# Fitting a nanobody to a ribonuclease P protein

A proline sits at the end of a strand in the ribonuclease P protein component from Paludibacter, offering a rigid, nonpolar ring to an approaching binder. This protein is our target, and the binder is a 114-residue nanobody.

Target sequence: MSNTGLSFPKKEHLTGEIRVKRLFTEGQSFLAYPLRVVFLPDEPREIPLQALFSVPKRRFKRANKRNLLKRRMREAFRLHKSSLTGVLSQKALTIDVAFTYVANEPIAFSVIERKMIEALNILKEKAV

Starting nanobody: QVQLVESGGGLVQAGGSLRLSCAASGSISTSFRAGWYRQAPGKQRELVAAIWRSGKIKYADSVKGRFTLSRDNAKNTVYLQMNSLKPEDTAVYYCNVFLASSYWGQGTQVTVSS

A model of the two together, with the target as the first chain:
């Protein structure tokens, strides 16, 4: 039975043309290769952390490979996000974040997971 | 690295006023967010008042009309004028400034006696 703290429900997905554009034009970035992370604080919302995941067509022409890599990033995020969302809620902070895959080859889930943990810790250090 | 030094807290009777100050060791003019949060014992930390880079100011519903947030960019200082204080305003008040990362002050105690 899945733990609700480990789910990644639709309400935690960053959507909306205006907000996504603002994130990429005003956000700050860092690298936890193969992940490029862009984040931006925002006014308080009920859902403190909303995320999107991107795999550029330039790097992967086939949709099935892009979807695989997106799934790997989402799964890693789902498994490890709770510490960050908890602290954000505790301090009434809100951020938007984008994870972009920047390697030229598919990388195994275990590596993506390790770097996602690293990315989330950097986010905690910078945004909390 | 930016350091935040809070002052102005203390003990005050209900109906009284306090002015909190948060002096930053560096420029806060380009901050994404600057403001005040509070945490009472056994409760979650909550936003009291903040100003975002857009210039928008948001107040918690419980303090609207009683508290006023202001910022002096020349002095790198954020102020919270607290009027008509109530016992339920008793909390540790924290300054928060978001620049390249989030910075918090050490907290200053505000106690409102009835």
């Amino acid at each position: 039975m899945s733990n609700t703290g480990l789910s990644f429900p639709k309400k935690e997905h960053l959507t909306g043309e205006i907000r996504v554009k603002r994130l990429f034009t005003e956000g700050q970035s860092f690298l936890a290769y193969p992940l490029r992370v862009v984040f931006l604080p925002d006014e308080p919302r009920e859902i403190p952390l909303q995320a999107l995941f991107s795999v550029p067509k330039r790097r992967f022409k086939r949709a099935n490979k892009r979807n695989l890599l997106k799934r790997r990033m989402r799964e890693a995020f789902r498994l490890h996000k709770s510490s960050l969302t908890g602290v954000l809620s505790q301090k009434a902070l809100t951020i938007d974040v984008a994870f972009t895959y920047v390697a030229n080859e598919p990388i195994a889930f275990s590596v993506i997971e390790r770097k996602m943990i690293e990315a989330l810790n950097i986010l905690k250090e910078k945004a909390v | 690295q930016v350091q935040l030094v809070e002052s102005g807290g203390g003990l005050v009777q209900a109906g009284g006023s306090l002015r909190l100050s948060c002096a930053a060791s560096g420029s806060i003019s380009t901050s994404f967010r600057a403001g005040w949060y509070r945490q009472a014992p056994g409760k979650q930390r909550e936003l009291v008042a903040a100003i975002w880079r857009s210039g928008k100011i948001k107040y918690a519903d419980s303090v609207k009309g009683r508290f006023t947030l202001s910022r002096d960019n020349a002095k790198n200082t954020v102020y919270l004028q607290m009027n008509s204080l109530k016992p339920e305003d008793t909390a540790v008040y924290y300054c928060n400034v978001f620049l390249a990362s989030s910075y918090w002050g050490q907290g200053t105690q505000v106690t409102v006696s009835s």

Every statement about binding rests on predicted structures, and nothing has been measured. Residues are numbered sequentially along each chain, without an antibody numbering scheme.

The proline is target P41, initially flanked by binder F32 in CDR1 and F98 in CDR3. CDR2 meets the target's acidic E26 and E43, framework residues lie against target K91 through L93, and binder S102 holds the target's C-terminal tail, K126 through V128. Each variant is compared with the template, the best design so far.

## F32V and R33I

These CDR1 edits are expected to reduce affinity, and the variant has no reliable placement. In the template, F32 rests against target Q28, L40 and P41, while R33 only grazes P41 and L93. Valine may be too short to replace the ring.

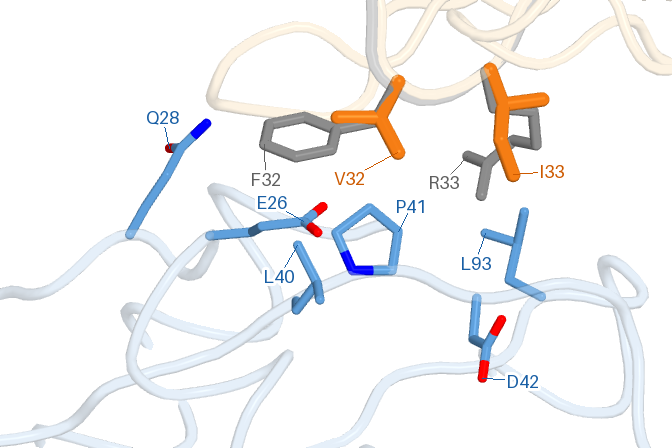
F32V and R33I, overlaid on the template's pose near target Q28, L40, P41 and L93, with old side chains gray, new ones orange and target residues blue. Throughout, dashed lines are the polar contacts of just the one model drawn; a bond that most other predictions lack is treated as absent in the text.

## N96Q and F98L

The calculation strongly disfavors this CDR3 pair and cannot settle on a pose. N96 has no stable target partner, but F98 covers target F39, P41 and A127. Leucine offers less surface there, although either edit could be responsible.

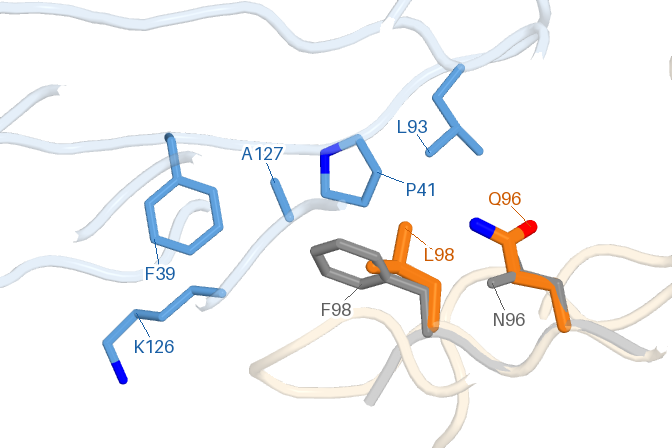
F98L and N96Q, overlaid on the template's pose near target F39, P41 and A127.

## R33S and F98Y

A large drop in affinity is expected, again without a dependable pose. Serine removes the long arginine beside target P41 and L93. Tyrosine adds a hydroxyl among the nonpolar neighbors of F98, where it may lack a hydrogen-bond partner.

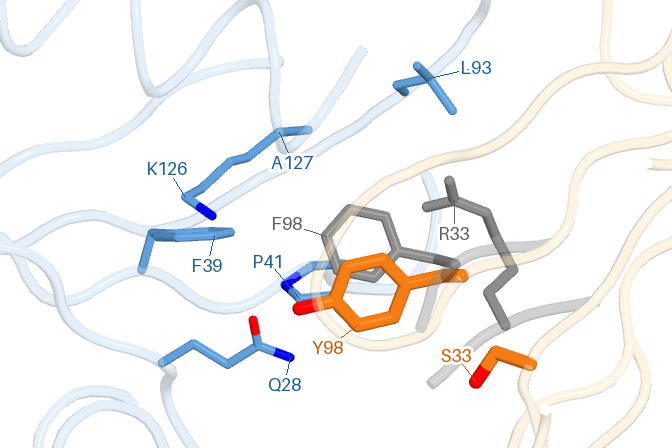
F98Y and R33S, overlaid on the template's pose near target F39, P41, L93 and A127.

## R33N and L99F

This variant is heavily disfavored by the calculation, and its placement is uncertain. R33 makes only glancing contact, as does CDR3's L99 with target Q28. Such marginal contacts do not explain so large a loss.

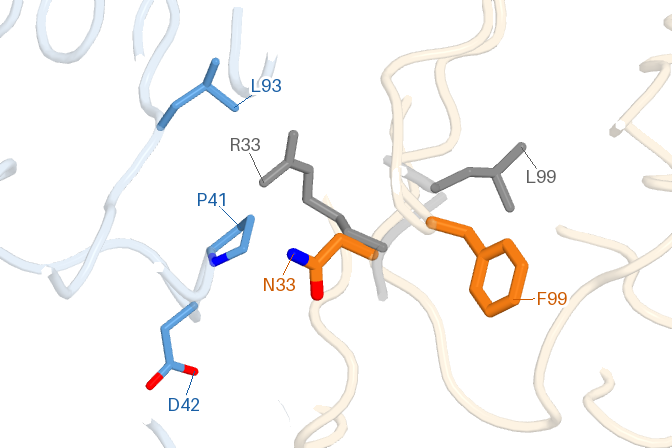
R33N and L99F, with target P41, D42 and L93.

## N96S and S102I

Together these edits are expected to reduce affinity, and no trustworthy pose emerges. N96 has no steady contact to lose, whereas S102 hydrogen-bonds to the backbone of target K126 and V128. Isoleucine lacks a hydroxyl, which plausibly loosens that hold.

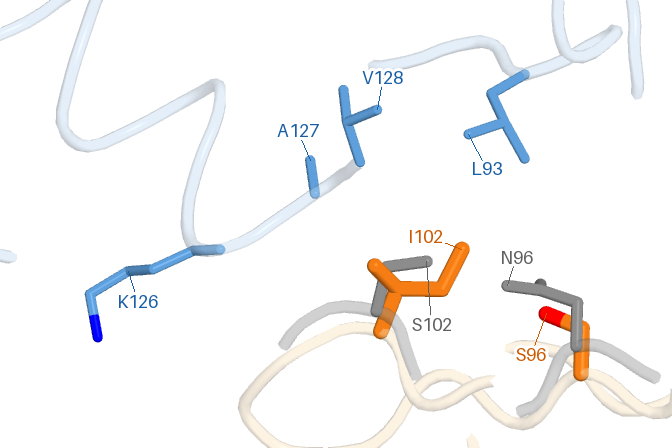
S102I and N96S, with target K126, A127 and V128.

## R33L and N96G

The calculation disfavors this pair, leaving the binding geometry unresolved. Neither original residue contributes much direct contact. Glycine may make the base of CDR3 too flexible, but that is conjecture.

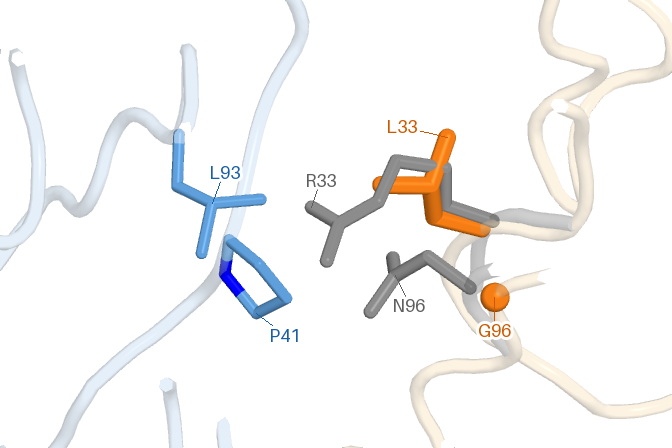
R33L and N96G, with target P41 and L93.

## W52Y and A100G

These edits are expected to enhance affinity. In CDR2, W52 spans target D42, E43 and P44, while the smaller Y52 keeps only E43. In CDR3, A100 brushes target Q28 and F39, whereas G100 forms a backbone hydrogen bond to Q28. Glycine's flexibility may permit that bond, though neither edit is tested alone. Both enter the template.

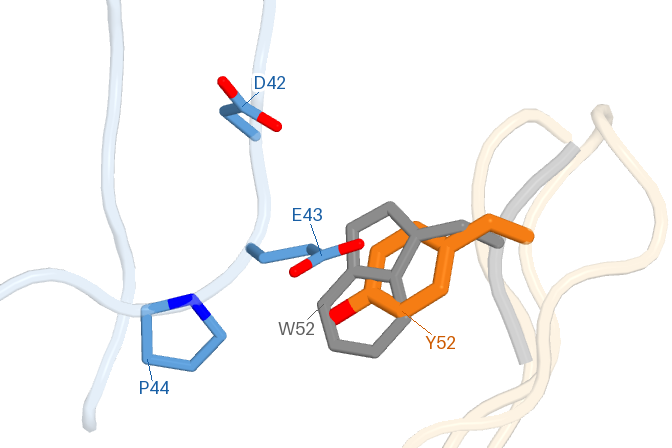
W52Y, with target D42, E43 and P44.

## F32V and F98L

Shrinking both phenylalanines is expected to reduce affinity. V32 keeps target P41 and D42 but loses L40. L98 keeps A127 and finds L93, giving up Q28, F39 and P41. The pose shifts, and binder R33 gains a hydrogen bond to the backbone of target K91. That gain apparently cannot offset the thinner coverage of the strand.

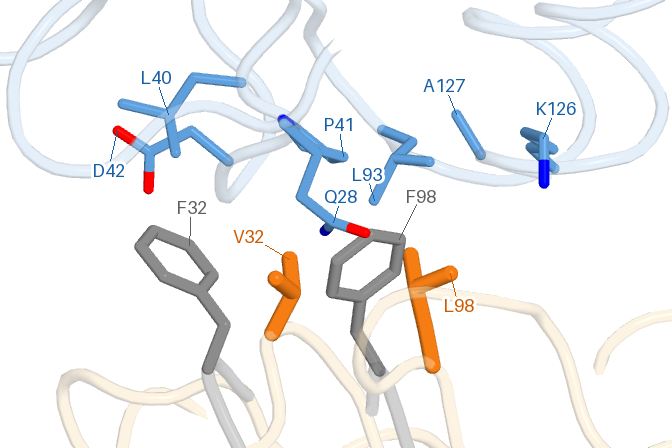
F98L and F32V, with target Q28, L40, P41, L93 and A127.

## R33I and F98L

The calculation strongly favors this combination. Where R33 skims the surface, I33 settles against target K91 and L93. L98 leaves Q28 and F39 but contacts P41, L93 and A127. The pose shifts, bringing hydrogen bonds from framework Y37 to the target K91 backbone and from the R45 backbone to target Q90. Binder R45 also loses its like-charge encounter with K91.

Both edits have appeared in disfavored variants, so context matters. A reasonable inference is that two aliphatic side chains fit around target L93 together while F32 stays in place. This variant becomes the template.

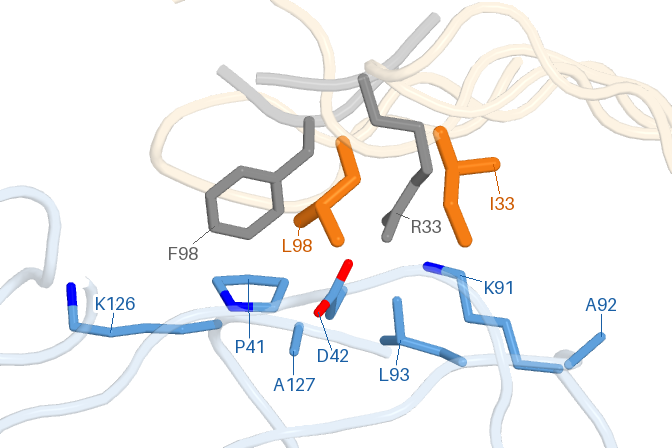
F98L and R33I, with target P41, K91, L93 and A127.

## R53Y and G100L

Expected affinity falls with this pair. L100 retains the backbone hydrogen bond to target Q28 and adds packing there. Y53, however, has no lasting contact, whereas CDR2's R53 forms a salt bridge with target E26, despite the nearby positive R22. Losing that bridge may contribute.

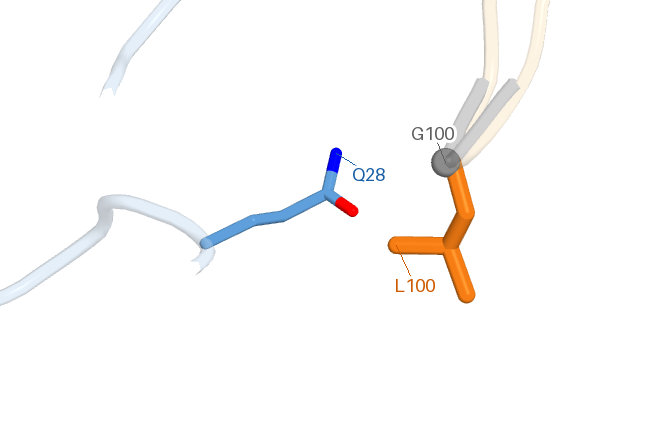
G100L, with target Q28.

## L98M and S102L

The calculation sharply disfavors these edits and gives no credible pose. Methionine puts a more flexible chain among target P41, L93 and A127. Leucine removes the hydroxyl of S102, a residue now bonded to target K91 as well as the tail. As with S102I, a bulky nonpolar group seems ill suited here.

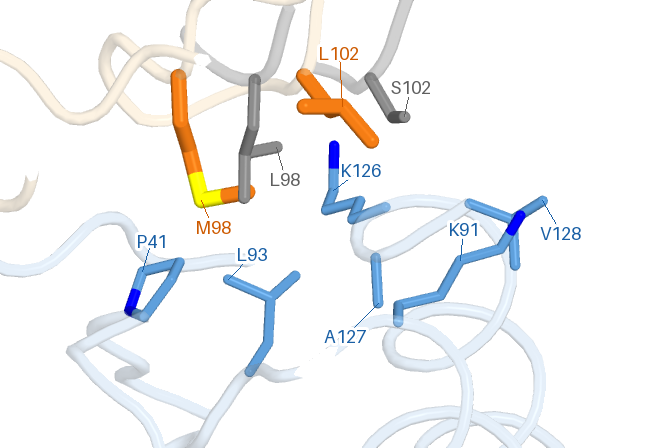
S102L and L98M, with target P41, K91, L93 and the tail from K126 to V128.

## R53K and S54M

These CDR2 edits are expected to leave affinity about the same. K53 stays positive but scarcely reaches target E26, and M54 loses serine's hydrogen bond to target E43. Neither the salt bridge nor that bond appears essential, so the bridge alone may not explain the result with R53Y.

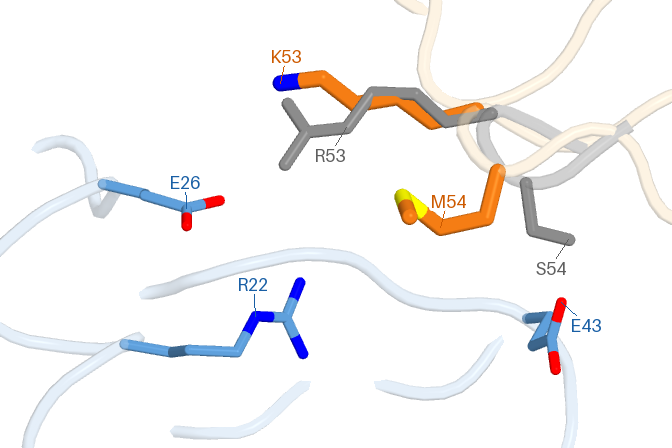
R53K and S54M, with target R22, E26 and E43.

## Y52W and L98F

Restoring these starting residues is expected to reduce affinity greatly, and the pose becomes unreliable. In the template, Y52 lies against target E43 and P44 and hydrogen-bonds to the A92 backbone, while L98 nestles among P41, L93 and A127. The larger side chains may no longer fit the shifted arrangement.

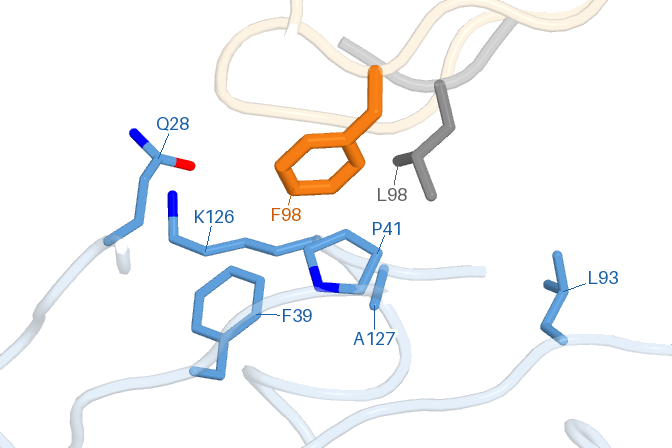
L98F, with target F39, P41, L93 and A127.

## K56R and S101R

The calculation is essentially indifferent to this pair. Both original residues make only faint contact. R56 gains a salt bridge with target E43, and R101 leans against target K126. Exposed charge pairs often yield little because water competes for them, and R101 brings like charges together. The template stays unchanged.

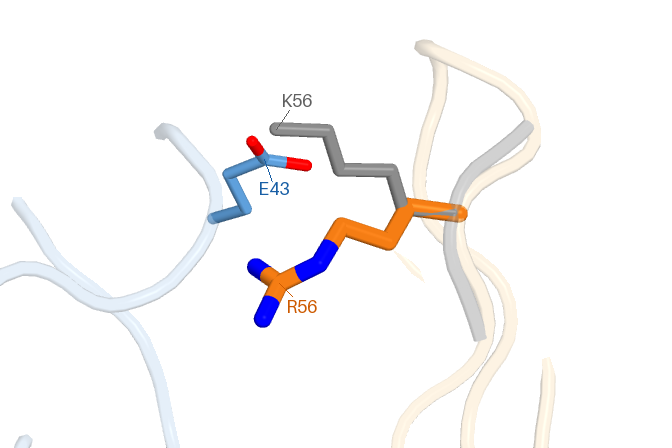
K56R, with target E43.

## I33L and G100F

This variant is expected to enhance affinity. L33 touches target K91 and L93 more lightly than I33 does. F100 trades glycine's backbone hydrogen bond for broad contact with target G27, Q28, F39, L40 and P41. Framework Q44 also replaces R45 in bonding to target Q90. The ring covers far more than L100 does and may drive the gain, though it is not tested alone. Both edits are carried forward.

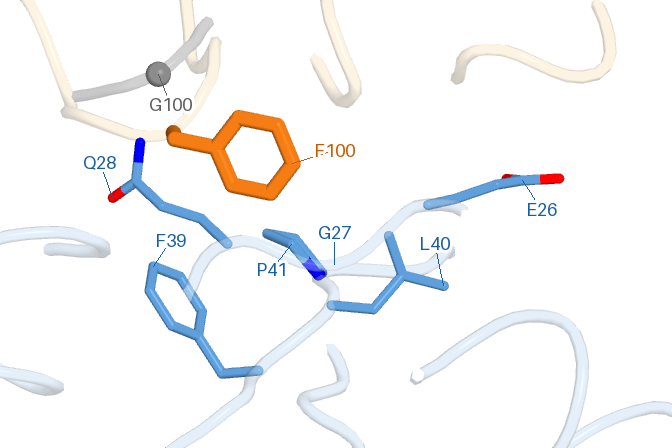
G100F, with target G27, Q28, F39, L40 and P41.

## N96R and S101T

A steep loss of affinity is expected from these edits. T101, like serine, hardly contacts target K126. N96 now hydrogen-bonds to target K91, but R96 reaches the A127 backbone instead, and binder S102 loses its bonds to K91 and V128. A long, positive side chain beside the target's lysine probably disrupts this network.

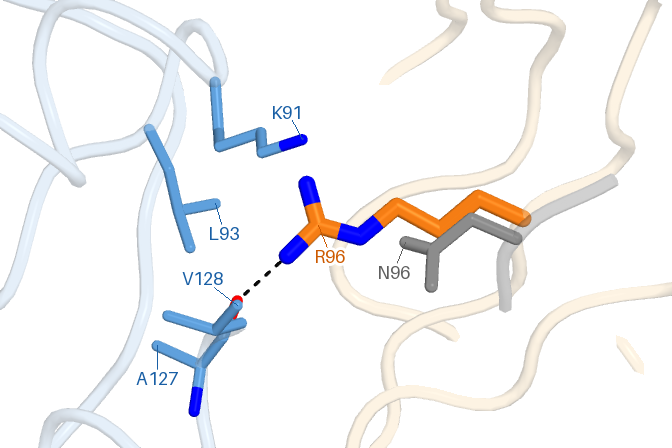
N96R, with target K91, L93, A127 and V128.

## The resulting design

The best design overall is the I33L and G100F variant, which carries R33L, W52Y, F98L and A100F relative to the start. The calculation favors it by a wide margin over the starting nanobody and models its interface confidently.

Final nanobody: QVQLVESGGGLVQAGGSLRLSCAASGSISTSFLAGWYRQAPGKQRELVAAIYRSGKIKYADSVKGRFTLSRDNAKNTVYLQMNSLKPEDTAVYYCNVLLFSSYWGQGTQVTVSS

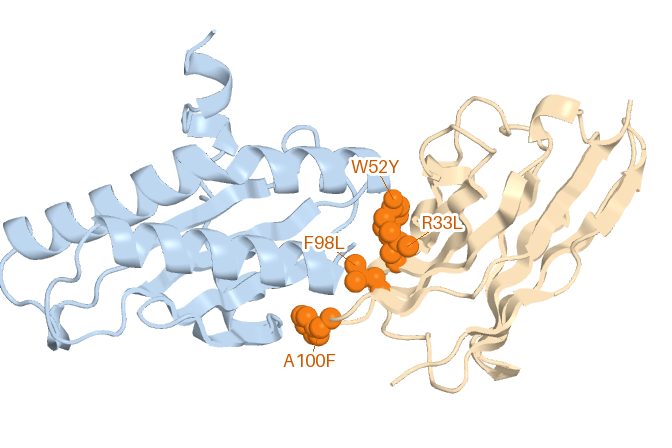
The final complex, with the target pale blue, the binder pale orange and side chains that differ from the start as orange spheres.

## What this target wants

The predictions favor nonpolar coverage of target P41 and its strand, with aromatic rings at binder positions 32 and 100. Near target L93, they favor leucine at binder 98 paired with isoleucine or leucine at 33.

Around this core, the favored binder residues supply hydrogen bonds: Y52 to the target A92 backbone, Y37 and N96 to target K91, and the small S102 to K91 and the tail. Extra positive charge at binder 56 and 101 brings no predicted benefit.

The calculations argue against valine at 32, tyrosine at 53, replacing N96, bulky nonpolar residues at 102, and restoring W52 and F98 once the pose has shifted. Because every edit is tested with a partner, these preferences apply most securely to the combinations examined.